Researcher: The target is a PDZ domain-containing protein from Dorylaimia, possibly just one domain of it: MSTTETVTVRMSRSDPSTIWGFRLHGGKEFSTPLVISKVTERSLSERAGLKEGDQVVSISGRSAASMFHKEAQEAIFACGDNVELVVQRY

The starting binder is a nanobody, numbered sequentially along its chain: QVQLQESGGGLVQAGGSLRLSCAASGSSISDYFAGWYRQAPGKQRELVAAISGLGYTAYANSVKGRFTISRDNAANTVYLQMNSLKPEDTAVYYCNVSDDMLIPDGEEYWGQGTQVTVSS

Co-folded model of the target and the binder:
């Protein structure tokens, strides 16, 4: 049985022009979980503790389990300047 | 492949209004994130406003309450309504569409820009 850790990552930015600094992969249409596939060095995401391989469980309170990839992008965009990701980390 | 053509720029007095249009051709942009950026001489290009495929919007702090981004997917067009214009808004305004706004290594397209000049 794999050991997993649930991590809550909270990020804030002062302006929409600041990128969060992560790439998202997967989604319902690909029959794969939503996963953080890259974290940009020295970004808000790296400083907040997001890591490559993190499986996204929720986006600011919305379950990500059945989201299409674009749905997840829309959900993050809709959060504005304050994003909370709940992830599972192996 | 998407081509973007901006229009609606020009010279306007401070306090005035302009409406920019960005017409897309080649493919539908209805699923793209769209945005307006601006670049003043000697400055880096900066985000002004963005709109998601579902219609969520974001605005730079310097334009909140004065500018409104919108889209008309049937017309394949994105708009920027600019009210209460200030000399500081003088710049070339560029339209952008992108399939991913999280890390900008996805597919994206830019227009050639339209000049906006606000006189005092």
């Amino acid at each position: 049985m794999s050991t997993t850790e649930t991590v809550t990552v909270r990020m804030s930015r002062s302006d929409p022009s600041t990128i969060w600094g992560f790439r998202l992969h997967g989604g319902k249409e690909f029959s794969t979980p939503l996963v953080i596939s890259k974290v940009t060095e020295r970004s808000l995401s790296e400083r907040a503790g997001l890591k490559e391989g993190d499986q996204v469980v929720s986006i600011s309170g919305r379950s990500a389990a059945s989201m299409f990839h674009k749905e997840a992008q829309e959900a993050i965009f809709a959060c504005g300047d304050n994003v909370e990701l709940v992830v599972q980390r192996y | 492949q998407v081509q973007l053509q901006e229009s609606g720029g020009g010279l306007v007095q401070a306090g005035g209004s302009l409406r920019l249009s960005c017409a897309a051709s080649g493919s539908s942009i209805s699923d793209y994130f769209a945005g307006w950026y601006r670049q003043a001489p000697g400055k880096q290009r900066e985000l002004v406003a963005a709109i998601s495929g579902l219609g969520y919007t974001a605005y730079a702090n310097s334009v909140k309450g004065r500018f409104t981004i919108s889209r008309d997917n049937a017309a394949n067009t994105v708009y920027l309504q600019m009210n209460s214009l200030k000399p500081e808004d003088t710049a070339v305004y560029y339209c952008n569409v992108s399939d991913d706004m999280l890390i900008p290594d996805g597919e994206e397209y830019w227009g050639q820009g339209t000049q906006v000049t606000v006189s005092s």

Modeller: All structures and outcomes here are computed predictions, with no experimental check.

Researcher: The binder's L102, in CDR3, rests against the target's F22, L24 and I76. Evaluate L102F: better binder, worse binder, or equivalent?

Modeller: A far better binder, as predicted. F102 gives up L24 but touches the target's W20, F22, Q73, I76 and F77, and its backbone hydrogen-bonds with those of G21 and F22. The larger ring probably fills this mostly hydrophobic pocket better and seats the loop against the target's strand. This mutant becomes the parent.

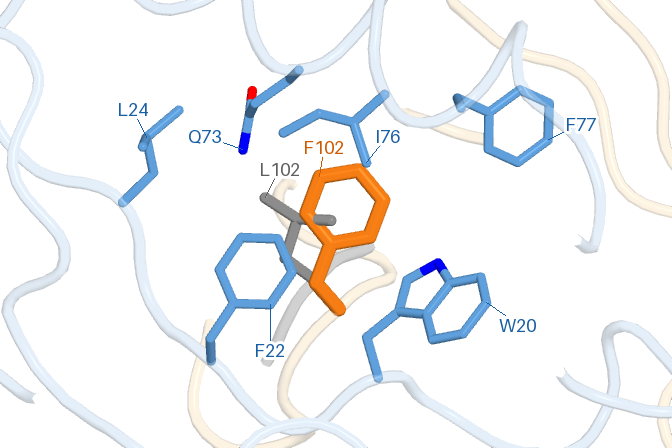
L102F near target W20, F22, I76 and F77, with the old side chain gray, the new one orange and target residues blue. Throughout, dashed lines are the polar contacts of just the one model drawn; the description keeps to bonds found in a majority of the models.

Researcher: In CDR2, L54 touches the target's E74 and hydrogen-bonds to it through the backbone. Could L54A weaken the interaction?

Modeller: Unlikely; predicted binding stays similar. Alanine keeps both contacts, so the rest of the leucine seems to add little. The parent stays.

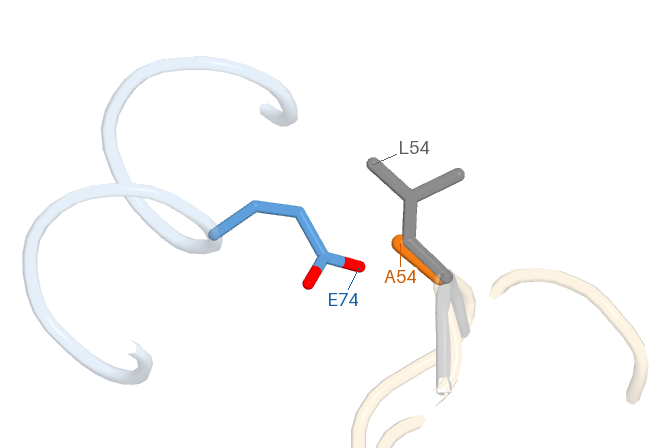
L54A beside target E74.

Researcher: The binder's S52, in CDR2, hydrogen-bonds to the target's E74 and touches F77, while the backbone of D99, in CDR3, bonds to the target's Q73. Does binding get worse or better with S52N/D99Q?

Modeller: Far worse, most likely, and no reliable complex is predicted. Both side chains grow, which may crowd the target's helix or distort the loops, but their effects can't be separated.

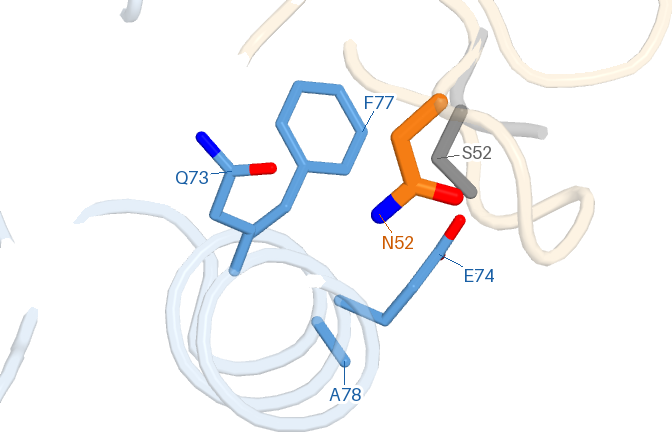
S52N overlaid on the parent's pose, near target Q73, E74 and F77.

Researcher: CDR1's F33 lies against the target's Q73 and F77. In CDR2, the G53 backbone bonds to target E74, and Y56 touches target F77 and A78. I wonder whether F33V/G53H/Y56F makes a weaker binder.

Modeller: Yes, far weaker in the prediction, with no dependable placement on the target. Valine may leave F77 less covered, or histidine may not fit where glycine sits.

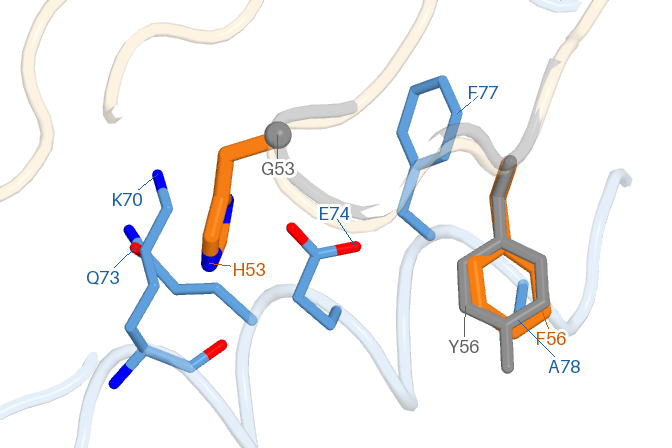
G53H and Y56F overlaid on the parent's pose, near target E74, F77 and A78.

Researcher: L54 still meets the target's E74. In CDR3, I103 touches target F22, R23 and K38, and E107 has no lasting contact. How would L54A/I103T/E107L change the interaction?

Modeller: It is predicted to strengthen it, making this the new parent. A54 keeps its contacts, L107 makes no steady ones, and T103 only grazes the target's I19, F22, R23 and T40. The binder's D100 gains a salt bridge to R23, and its P104 reaches T40. A smaller, polar residue may suit this charged patch, though I103T isn't isolated.

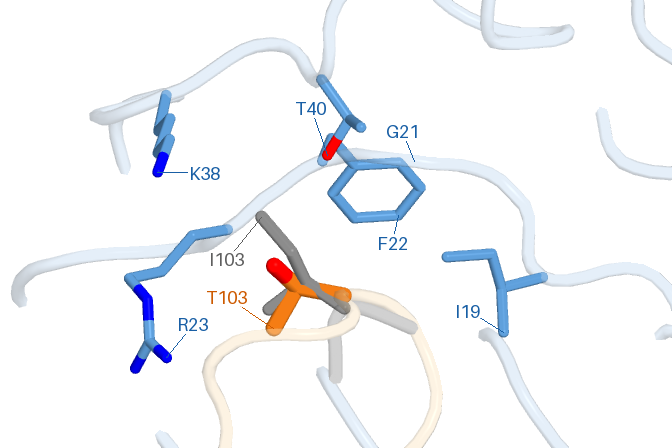
I103T near target F22, R23, K38 and T40.

Researcher: The binder's G53 bonds to target E74 through its backbone, and G106, in CDR3, brushes target R23. Good or bad for binding: G53A/G106P?

Modeller: Good, by prediction, and both mutations carry forward. Each position keeps its contact, while the binder's T103 settles against R23 and D100 loses its salt bridge. Replacing flexible glycines may hold the loops nearer their bound shape, though neither mutation can take the credit alone.

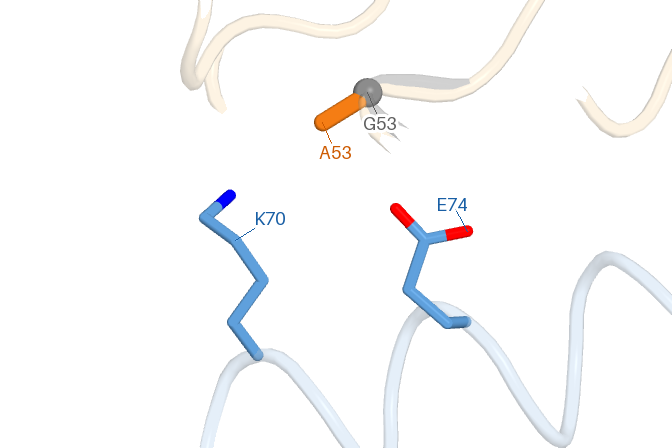
G53A near target K70 and E74.

Researcher: The binder's F102 fills the pocket, and T103 lies against target R23. Evaluate F102S/T103F: better, worse, or equivalent?

Modeller: A worse binder, as modelled. S102 keeps the backbone bonds and touches the target's W20 and F22, but loses Q73, I76 and F77. F103 touches target F22, R23 and K38, while the binder's D105 loses its salt bridges to the last two. A ring next door apparently can't make up for the emptied pocket.

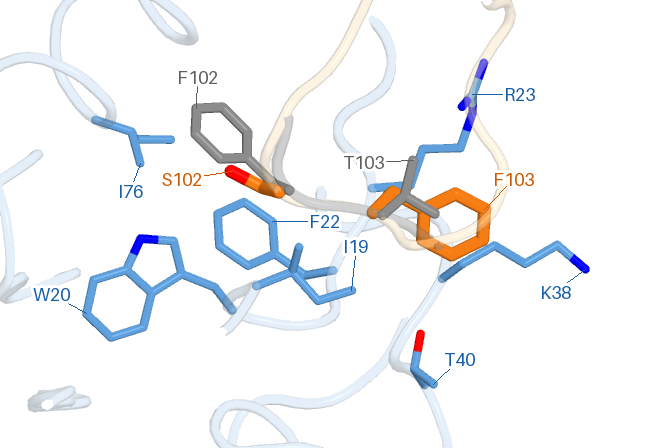
F102S and T103F near target W20, F22, R23, K38 and I76.

Researcher: The binder's A54 touches target E74, and it and D99 make backbone bonds to E74 and Q73, respectively. Could A54K/D99Q weaken the interaction?

Modeller: Yes, it likely weakens it. Those contacts all persist, so they don't explain the drop. Lysine might seem a natural partner for E74, but no salt bridge appears.

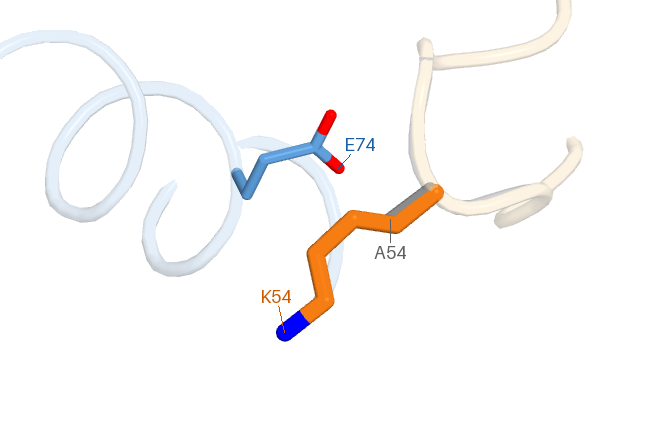
A54K beside target E74.

Researcher: The binder's A54 meets target E74, A58 in CDR2 touches target P16 and F77, and F102 sits in the pocket. Is binding worse or better with A54L/A58I/F102L?

Modeller: Far worse, most likely. L54 and I58 keep the same partners. L102 retains the backbone bonds and regains the target's L24, but loses W20, Q73 and F77. Poorer pocket filling is a plausible cause, although I58 could contribute.

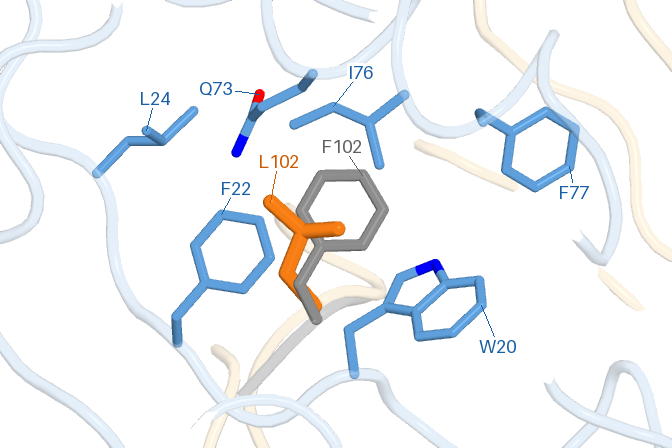
F102L near target W20, F22, L24, I76 and F77.

Researcher: Suppose A58 stays, and only the residues at E74 and in the pocket change. Does A54L/F102L make a weaker binder?

Modeller: Yes, again far weaker in the prediction, so the loss doesn't require A58I. L102 makes the same reduced contacts, and the binder's M101 touching target F77 doesn't compensate. Since leucine and alanine were equivalent at 54 earlier, losing the ring is the likely cause.

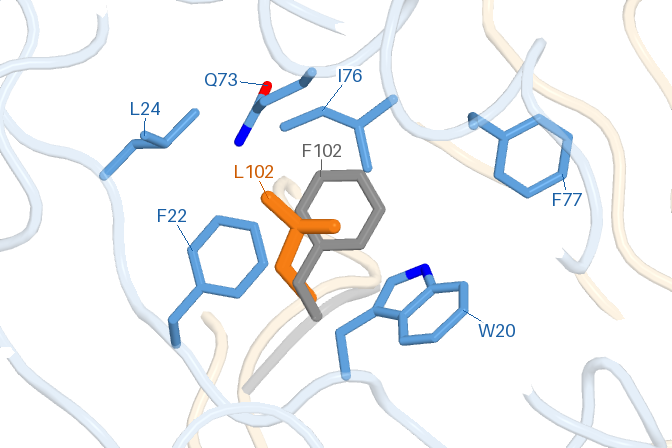
F102L among target W20, F22, L24, Q73, I76 and F77.

Researcher: The binder's D99 contacts target Q73 only through its backbone. How would D99E change the interaction?

Modeller: It is predicted to weaken it greatly. That bond survives, but the binder's F102 loses target F77, and D105 loses its hydrogen bond and salt bridge to target R23. The charge is unchanged, so the shorter aspartate may help shape CDR3. That would also fit the losses in both mutants carrying D99Q.

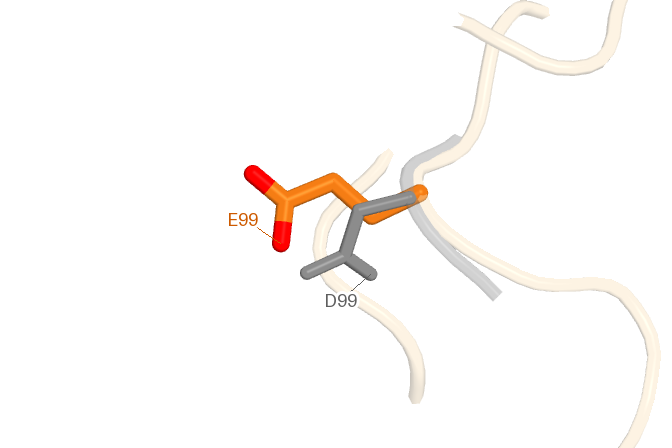
D99E, with no target residue close enough to draw.

Researcher: F102 occupies the pocket, and CDR3's D105 forms salt bridges with the target's R23 and K38. Good or bad for binding: F102H/D105I?

Modeller: Very bad, by prediction, with no credible bound arrangement. Histidine puts a more polar ring into a hydrophobic site, and isoleucine can't pair with positive charges. Either could be responsible.

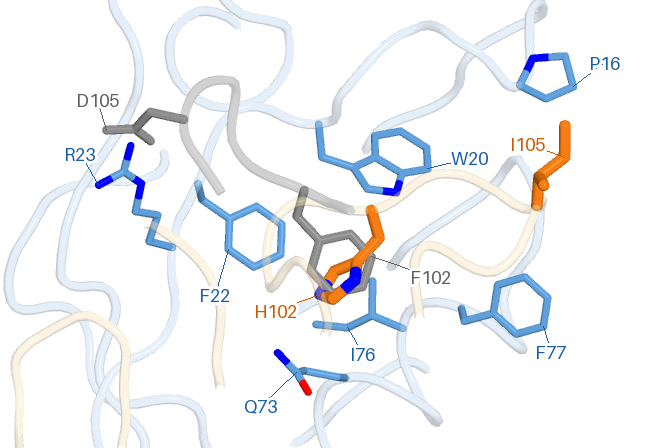
F102H and D105I near target W20, F22, R23, I76 and F77.

Researcher: The binder's S52 meets target E74 and F77, Y56 meets F77 and A78, and T103 meets R23. Evaluate S52R/Y56M/T103W: better, worse, or equivalent?

Modeller: A far worse binder is expected, and its position on the target is uncertain. Arginine and tryptophan may be too bulky for these sites, and methionine removes a ring beside F77. No single cause stands out.

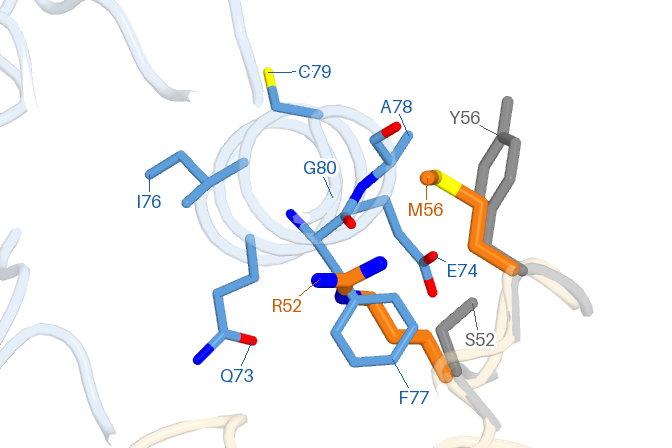
S52R and Y56M overlaid on the parent's pose, near target E74, F77 and A78.

Researcher: Could Y56F alone weaken the interaction, given that the tyrosine touches target F77 and A78?

Modeller: Unlikely; predicted binding stays similar, and the parent keeps tyrosine. Phenylalanine touches both residues, so the hydroxyl seems dispensable. That points to F33V, G53H or both in the earlier triple mutant.

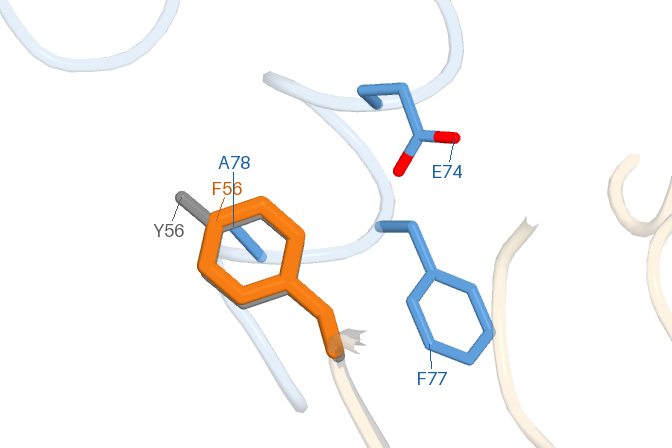
Y56F near target E74, F77 and A78.

Researcher: The binder's S52 bonds to target E74, the D99 backbone to Q73, and D105 pairs with R23 and K38. Does binding get worse or better with S52R/D99L/D105G?

Modeller: Far worse, most likely, with no trustworthy complex. The mutant removes two salt bridges, replaces the aspartate that may shape CDR3, and puts a long side chain against the target's helix. Any of these could hurt.

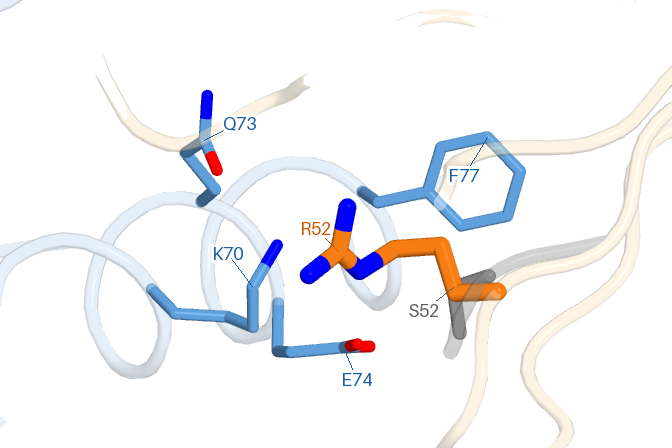
S52R overlaid on the parent's pose, near target Q73, E74 and F77.

Researcher: The binder's S52 and F102 both touch target F77, one beside E74 and one in the pocket. I wonder whether S52N/F102Q makes a weaker binder.

Modeller: Yes, far weaker as modelled, and again without a clear binding mode. Glutamine's amide probably suits the pocket poorly. Every mutant replacing S52 fares badly, but each carries other mutations, so serine's importance remains an inference.

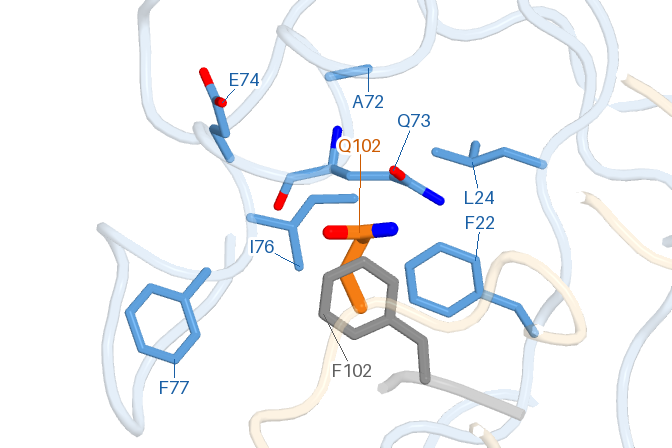
F102Q near target F22, L24, I76 and F77.

Researcher: The binder's P106 only skims target R23. How would P106M change the interaction?

Modeller: It is predicted to weaken it. Methionine makes the same faint contact, so contacts don't explain this. Proline probably restrains the backbone next to D105.

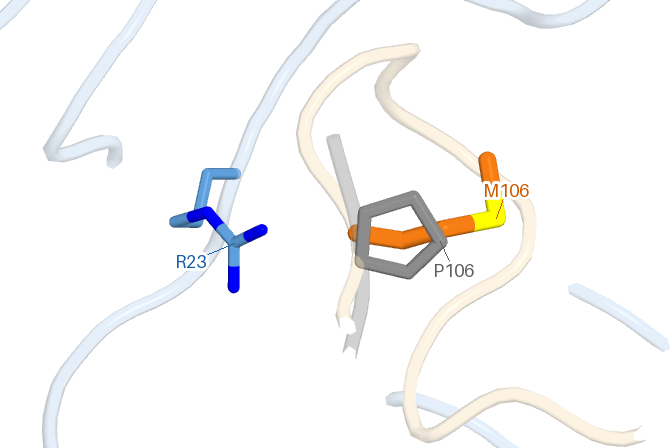
P106M beside target R23.

Researcher: Which design is best overall?

Modeller: The parent carrying G53A/L54A/L102F/I103T/G106P/E107L, with a confidently modelled interface and far better predicted binding than the start: QVQLQESGGGLVQAGGSLRLSCAASGSSISDYFAGWYRQAPGKQRELVAAISAAGYTAYANSVKGRFTISRDNAANTVYLQMNSLKPEDTAVYYCNVSDDMFTPDPLEYWGQGTQVTVSS

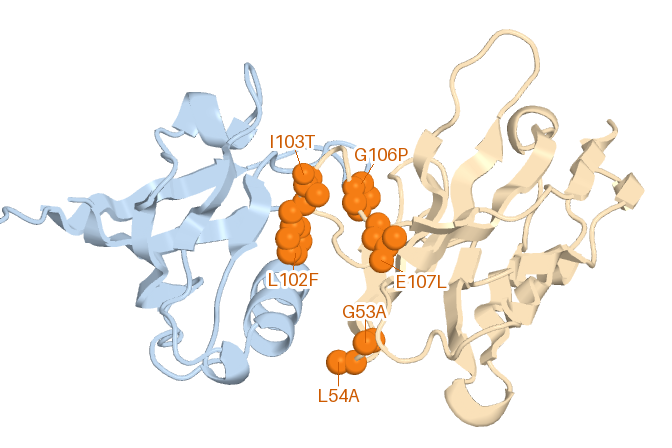
The final complex, with the target pale blue, the binder pale orange and side chains that differ from the start as orange spheres.

Researcher: What does this target want from a binder?

Modeller: The predictions favor phenylalanine at binder position 102, in the pocket formed by the target's W20, F22, Q73, I76 and F77, with backbone bonds to G21 and F22. The binder's F33, A50, S52, Y56 and A58 surround F77, and either tyrosine or phenylalanine serves at 56. Small residues at 52 to 54 suffice to hydrogen-bond with target E74, though 54 also tolerates leucine. In CDR3, the predictions favor aspartate at 105 facing the target's R23 and K38, threonine at 103, and aspartate at 99 and proline at 106, both probably for loop shape.

They disfavor smaller or polar residues at 102 and even a slight lengthening at 99. Bulk at 52 or 53 and loss of the charge at 105 also look best avoided, though that evidence comes only from combined mutations.